A glycine in a loop of the target, with no side chain to screen its backbone, marks one edge of this binding site. An aspartate lies two residues along, and nearby a helix and neighbouring strands display alanine, leucine and phenylalanine side chains. The target is a sulfotransferase family protein from Gemmobacter, possibly a single domain of it, and the binder is a nanobody.

Target sequence: MPVYTIAGRRILFVHVPKTGGMAISAALQQAGDMRFDAPVRHDGHRFQPRHAAADTITSFYDTDWFDFIFLVVRDPVARAVSEYRYQRRKSGLHLARLIGFDTWLARALSRSAKDPSHRDNHFRPQTDFLLPQAQVFRYEDGLSAPLEALSALTGLDLTARLALRNPSPEPPFTPSDRSLDRLATAYRRDFETFGYPRPCP

Starting nanobody: QVQLQESGGGLVQAGGSLRLSCAASGIDLSDTLMAWYRQTPGKQRERIAIISSGGETNYVDSVKGRFTISRDDAKNTMYLQMNSLIPEDTAVYYCNLKRLKDRRLNTFWGRGTQVTVSS

Computed backbone of the complex, before any changes:
């Protein structure tokens, strides 16, 4: 659970997978005390999800305890492509190294439909991370915006701590029309809730 | 309700100095991030200096060492001291304030003040 105490302020970063969260976490870790580098027991339960969804968070915390709650969301098509590229870069034998995006996506979404927590919530719809009190930032608007909010809150300049992490090695590709349909169906509420344009085949 | 008013712009010869002020009204400057932006015609607005409520500052390379941002929270005012001005500094300068209130980031802009540096 990415809970931070910085300058006496309690911050919940709801870390949606593949939305730039590692760059944000790195900036926050340089600025203050962290509460997520080991398993945490709360109300007699051991708890360590980096990518905890909103229902898990509210089972352990009263969200009124936090001074600021935020998440970063991303275009659902771009997010899925980012996950595929991430899986291909991991060491060892992974399905993403053996098959193309369209086949990989079909299998991943089928598995996620049966088990929403599949791959540590990496395929979970982003709406499942949304808390009523959270400010939503869009990856496409740049990652300095959440750090500006945190700088206003803490009295530090956290924007200076944003390290550019830009993996550029893989060439662009366009998902097939069928994959775009699968993404539009599986992540319908993401497109609607966060105002991303639906892909049109 | 929240208003930001820039002043101190104008015409200055290269090598000269100007001091810009941004007066804030309708807002307490605690828990705020303040910045100066500038914009030349046909280009995107650029953040050139930032100051936190804790006094931490940062500058883009093109103004570093020549410009100094400061704030006086008792006067609800931010400043930009601009020294060693060059014609490339000619722009509209905007005051910007970001405040986190009720767990929401709010952004406020001034109307801008023109700075013109003649060669």
């Amino acid at each position: 659970m990415p809970v931070y105490t910085i300058a006496g302020r309690r911050i919940l970063f709801v870390h949606v997978p593949k939305t730039g969260g590692m760059a944000i976490s790195a900036a926050l870790q340089q600025a203050g005390d962290m509460r997520f580098d080991a398993p945490v027991r709360h109300d007699g339960h051991r708890f360590q999800p980096r990518h905890a969804a909103a229902d898990t968070i509210t089972s352990f915390y009263d969200t009124d305890w936090f001074d600021f709650i935020f998440l970063v969301v991303r275009d659902p098509v771009a997010r899925a492509v980012s996950e595929y590229r991430y899986q291909r870069r991991k060491s060892g034998l992974h399905l993403a190294r053996l098959i193309g995006f369209d086949t990989w996506l079909a299998r991943a979404l089928s598995r996620s439909a049966k088990d929403p927590s599949h791959r540590d919530n990496h395929f979970r719809p982003q709406t499942d991370f949304l808390l009523p009190q959270a400010q939503v930032f869009r990856y496409e608007d740049g990652l300095s915006a959440p750090l500006e909010a945190l700088s206003a809150l803490t009295g530090l300049d956290l924007t200076a701590r944003l390290a550019l992490r830009n993996p550029s090695p893989e060439p662009p590709f366009t998902p097939s029309d069928r994959s775009l349909d699968r993404l539009a169906t599986a992540y319908r509420r993401d497109f609607e809730t966060f105002g991303y344009p639906r892909p049109c085949p | 309700q929240v208003q930001l008013q820039e002043s101190g712009g104008g015409l200055v010869q290269a090598g000269g100095s100007l001091r810009l002020s941004c007066a804030a009204s309708g807002i307490d400057l605690s828990d705020t991030l303040m910045a100066w932006y500038r914009q030349t015609p046909g280009k995107q607005r650029e953040r050139i200096a930032i100051i936190s409520s804790g006094g931490e500052t940062n500058y883009v390379d093109s103004v570093k060492g020549r410009f100094t941002i400061s704030r006086d929270d008792a006067k609800n005012t931010m400043y930009l001291q601009m020294n060693s001005l060059i014609p490339e500094d000619t722009a509209v300068y905007y005051c910007n304030l970001k405040r986190l209130k009720d767990r929401r980031l709010n952004t406020f802009w001034g109307r801008g003040t023109q700075v013109t540096v003649s060669s």

Every structure and outcome here is computed, with no affinity measurement behind it. Residues are numbered sequentially along each chain, not by an antibody scheme.

At the outset, the binder's CDR2 lies against the target loop from Gly155 to Asp157, while CDR1 and CDR3 meet the helix bearing Glu148 and Ala152 and the strands beside it. Each trial is compared with the reference, the best design so far.

The first trial changes glutamate 56 to proline in CDR2, and computed binding drops sharply. Glu56 rests on the target's Leu156 and hydrogen-bonds to the backbone of Asp157, whereas the variant has no reliable pose. Proline cannot reproduce that polar contact and may also distort the binder's backbone.

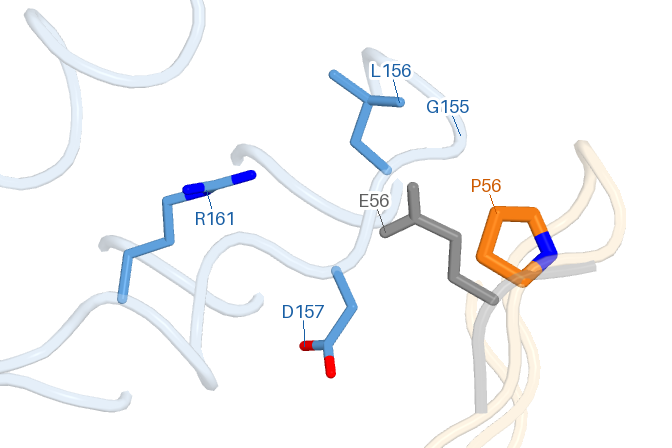
Glutamate 56 to proline near the target's Gly155, Leu156 and Asp157, with the old side chain gray, the new one orange and target residues blue. These views use one predicted model apiece and draw its polar contacts as dashes; the text counts only contacts that most of the models share.

With isoleucine 50 to arginine, also in CDR2, predicted affinity is higher. Isoleucine only grazes the target's Asp157 and Thr159. Arginine lies against both and forms a salt bridge with Asp157, which the binder's Glu56 now touches too. A long, positive side chain appears to suit this exposed carboxylate, and the variant becomes the reference.

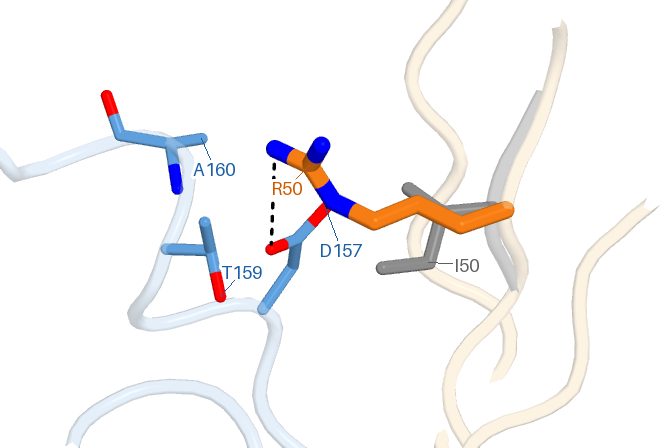
Isoleucine 50 to arginine beside the target's Asp157, Thr159 and Ala160.

Changing the new arginine 50 to tyrosine makes the design much less likely to bind, by the model. No dependable pose replaces the contacts with the target's Asp157 and Thr159. Lost charge is probably only part of the cause, since uncharged isoleucine is tolerated; the rigid ring may also fit poorly. Arg50 stays.

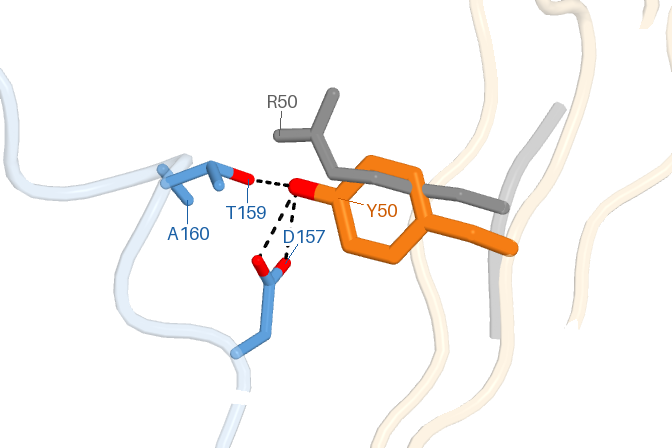
Arginine 50 to tyrosine beside the target's Asp157, Thr159 and Ala160.

Serine 52 to arginine sends computed binding far down. This CDR2 serine sits against the target's Gly155 and hydrogen-bonds to its backbone, and with arginine the model cannot place the binder with confidence. So close an approach probably leaves no room for a long side chain.

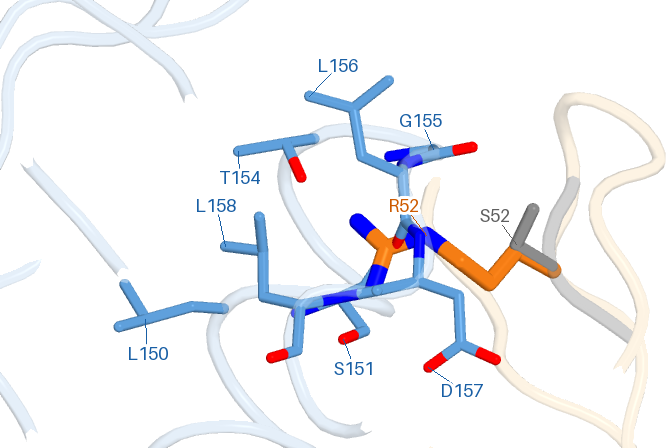
Serine 52 to arginine, laid onto the reference pose, near the target's Ser151, Gly155, Leu156 and Asp157.

Methionine 34 to leucine, in CDR1, leaves predicted affinity about the same. Neither residue keeps steady contact with the target, and this position usually faces the nanobody's core. The binder's Arg104 gains a contact with the target's Gln135, without evident benefit, and the edit is not kept.

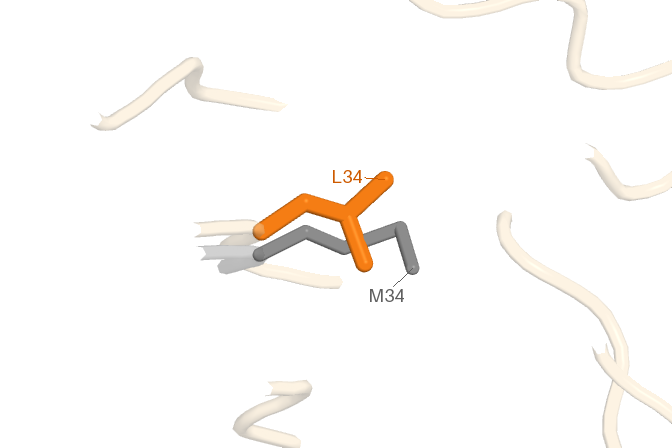
Methionine 34 to leucine, with no target residue close enough to be drawn.

When the edit is serine 52 to proline, computed binding goes up. Serine's hydrogen bond to the target's Gly155 disappears, but the ring nestles against Gly155, Leu156 and Asp157 together. Elsewhere, the binder's Thr32 gains a backbone hydrogen bond with the target's Ala152, and Glu56 loses touch with Leu156. Taken with the arginine result, this suggests that a compact, snug shape matters more here than a hydroxyl. Pro52 joins Arg50 in the reference.

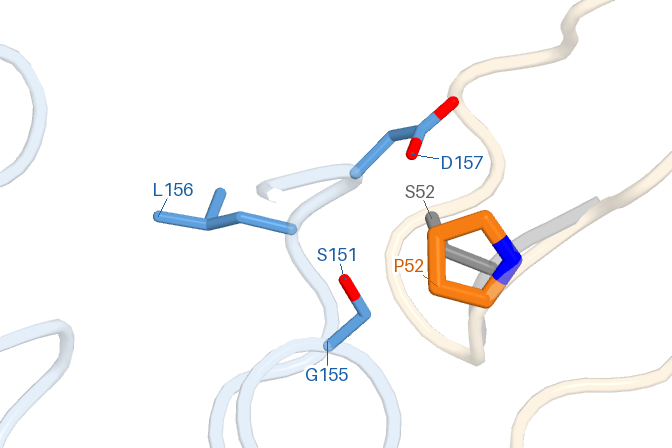
Serine 52 to proline near the target's Ser151, Gly155, Leu156 and Asp157.

Predicted affinity is lower for asparagine 58 to glycine, at the end of CDR2. Asparagine just brushes the target's Asp157 and Ala160, and glycine only Asp157. The binder's Arg104 also loses a hydrogen bond to the backbone of the target's Ala134. Such faint local contacts explain little, though glycine may loosen the binder's strand. Asn58 is retained.

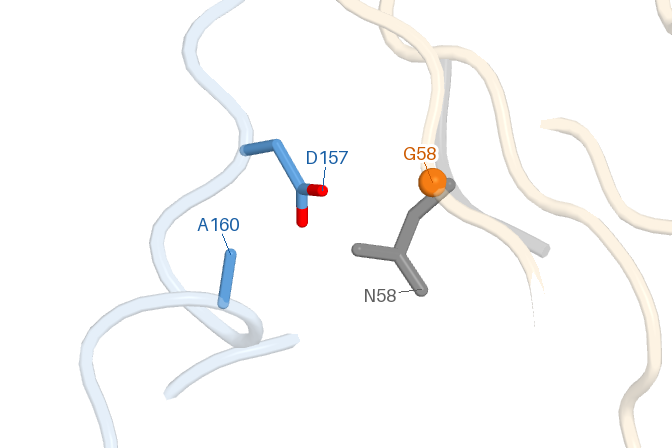
Asparagine 58 to glycine near the target's Asp157 and Ala160.

Leucine 100 to isoleucine, in CDR3, makes the design more likely to bind, by the model. Leucine leans on the target's Phe68 and Leu153, and isoleucine keeps both while adding Ala149. Branching nearer the backbone seems to fit this nonpolar patch better, even though the backbone bond from the binder's Thr32 to Ala152 is lost. Ile100 is carried forward.

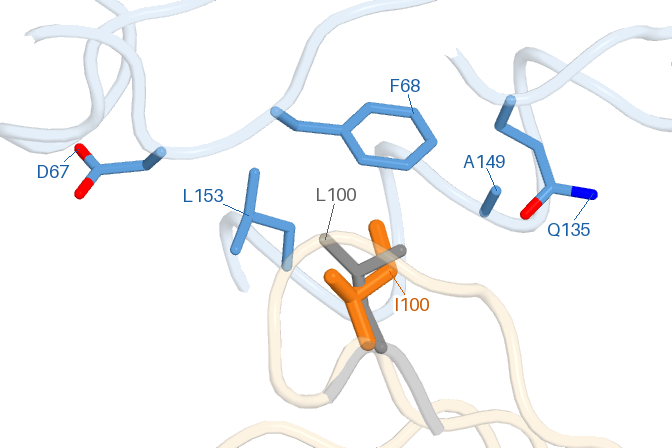
Leucine 100 to isoleucine among the target's Phe68, Ala149 and Leu153.

For aspartate 31 to serine, in CDR1, computed binding holds level. A salt bridge with the target's Arg9 becomes a hydrogen bond, and the binder's Thr32 regains its bond to Ala152. A neutral polar partner appears to be enough for Arg9, but without a gain the reference keeps Asp31.

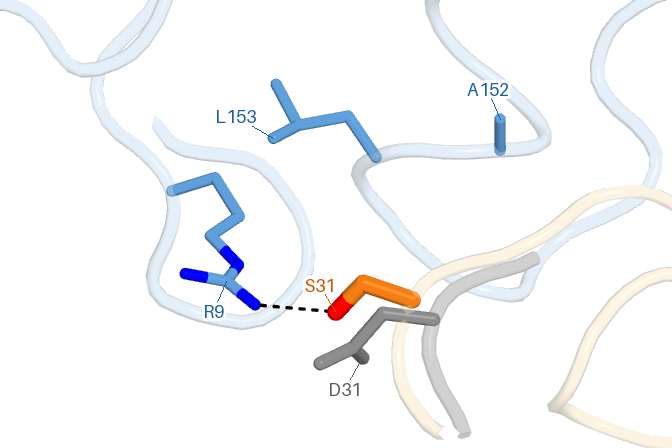
Aspartate 31 to serine near the target's Arg9, Ala152 and Leu153.

Glycine 54 to aspartate gives a far lower predicted affinity. This CDR2 glycine forms a backbone-to-backbone hydrogen bond with the target's Gly155, and the variant finds no convincing pose. An added side chain may crowd the meeting of the two backbones, or disfavor a turn that glycine adopts easily.

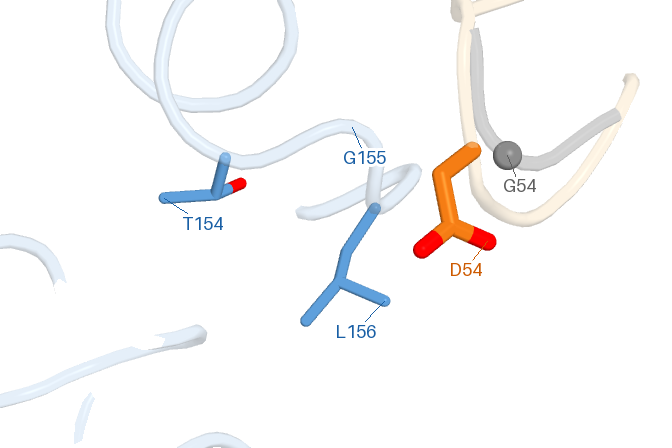
Glycine 54 to aspartate, laid onto the reference pose, beside the target's Thr154, Gly155 and Leu156.

After leucine 105 to alanine, in CDR3, computed binding falls steeply. Leucine covers the target's Phe137 and Ala149 while its backbone hydrogen-bonds to Gln135. Alanine could in principle make the same bond, yet yields no trustworthy pose, which points to the missing nonpolar bulk.

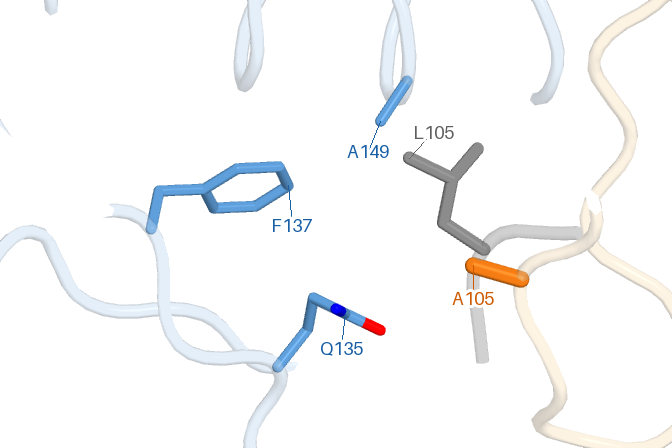
Leucine 105 to alanine, laid onto the reference pose, near the target's Gln135, Phe137 and Ala149.

Isoleucine 100 to valine leaves the design about as likely to bind, by the model. Valine touches the same Phe68, Ala149 and Leu153 on the target, and the binder's Thr32 again bonds to Ala152. Both side chains branch at the beta carbon, supporting the idea that shape counts here more than length. Ile100 remains.

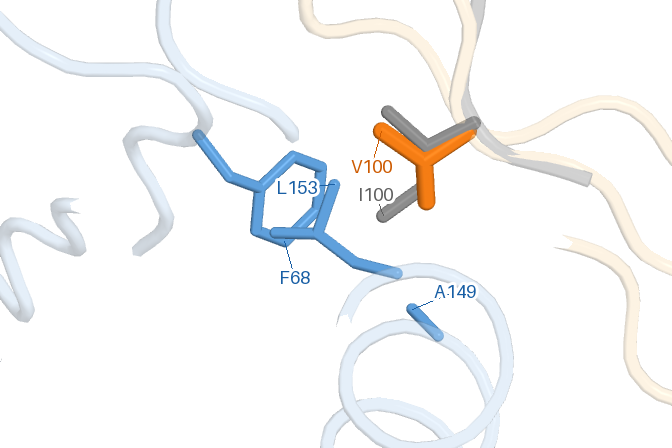
Isoleucine 100 to valine among the target's Phe68, Ala149 and Leu153.

Predicted affinity is essentially unchanged by leucine 105 to methionine. The backbone bond to the target's Gln135 and the contacts with Phe137 and Ala149 all survive. Unlike alanine, methionine seems large enough to cover this surface, though the reference keeps leucine.

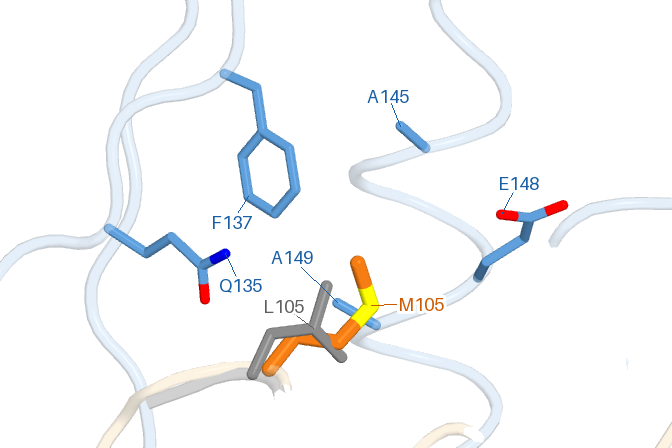
Leucine 105 to methionine near the target's Gln135, Phe137 and Ala149.

Glutamate 56 to proline, now tried on the current reference, again lowers computed binding greatly. Here Glu56 lies against the target's Asp157, like charge beside like charge, and no longer makes its original hydrogen bond. The proline variant still has no credible pose, so loss of that bond cannot be the whole explanation.

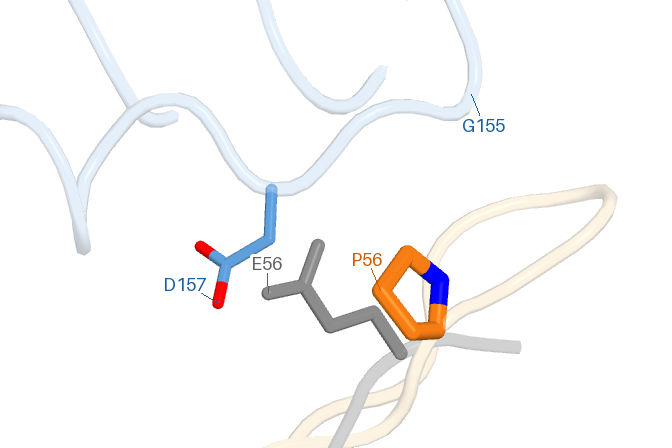
Glutamate 56 to proline near the target's Gly155 and Asp157.

With arginine 104 to phenylalanine, in CDR3, the design is far less likely to bind, by the model. Arginine hydrogen-bonds to the target's backbone at Pro132 and Ala134, while phenylalanine merely skims Gln135. Exposed backbone carbonyls presumably call for donors, which a phenyl ring lacks.

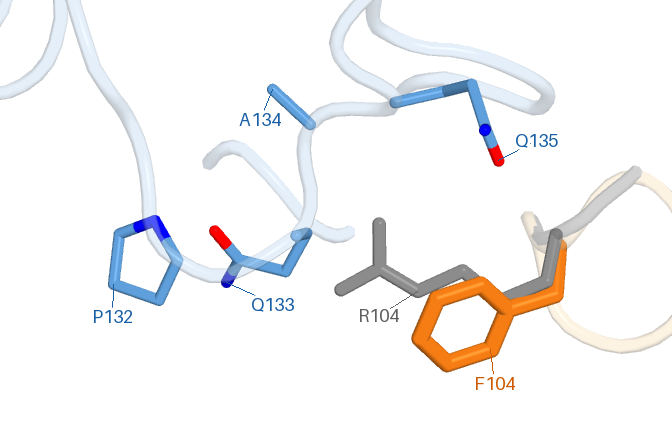
Arginine 104 to phenylalanine beside the target's Pro132, Gln133, Ala134 and Gln135.

Glutamate 56 to arginine makes predicted affinity much lower. Despite its complementary charge, the arginine scarcely reaches the target's Asp157. The binder's Arg50 stops lying snugly against Asp157 and Thr159, although it gains a hydrogen bond to Thr159 and the binder's Thr32 bonds to Ala152. Glu56 may help position its neighbour Arg50, which a second arginine would repel, but that would not explain why proline fails even before Arg50 is present. Glu56 stays.

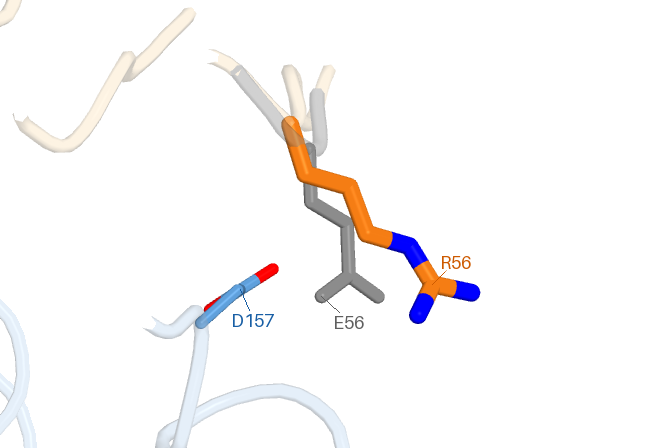
Glutamate 56 to arginine near the target's Asp157.

The best design overall combines isoleucine 50 to arginine, serine 52 to proline and leucine 100 to isoleucine. Its computed binding is far above that of the start, and its interface is modelled with confidence.

Final nanobody: QVQLQESGGGLVQAGGSLRLSCAASGIDLSDTLMAWYRQTPGKQRERIARIPSGGETNYVDSVKGRFTISRDDAKNTMYLQMNSLIPEDTAVYYCNLKRIKDRRLNTFWGRGTQVTVSS

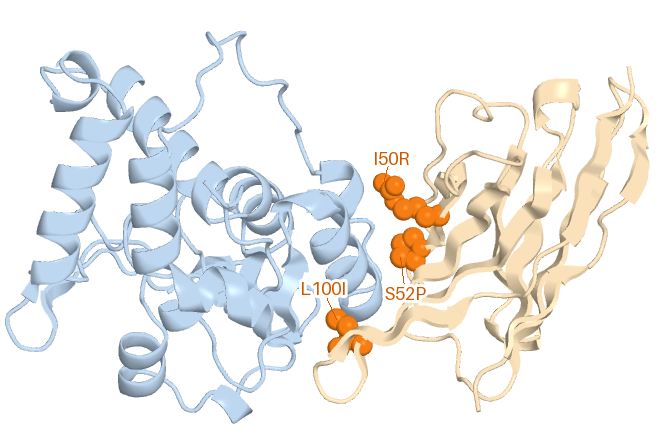
The whole final complex, with the target pale blue, the binder pale orange and side chains that differ from the start as orange spheres.

Against the target's Gly155 to Asp157 loop, the predictions favor a binder with arginine at 50 to pair with the aspartate, a compact proline at 52 and glycine at 54 for close backbone approach. They also favor keeping Glu56, despite its charge, and Asn58. On the target's nonpolar surface they favor a beta-branched residue at binder position 100 and leucine or methionine at 105, with Arg104 donating hydrogen bonds to the adjacent target backbone. Binder position 31 accepts aspartate or serine. The binder's Leu33, Lys98 and Arg103 also contact the target, but their importance is untested. The edits to avoid, by the model, are aromatic rings at 50 or 104, a long side chain at 52, aspartate at 54, proline or arginine at 56, glycine at 58 and loss of bulk at 105.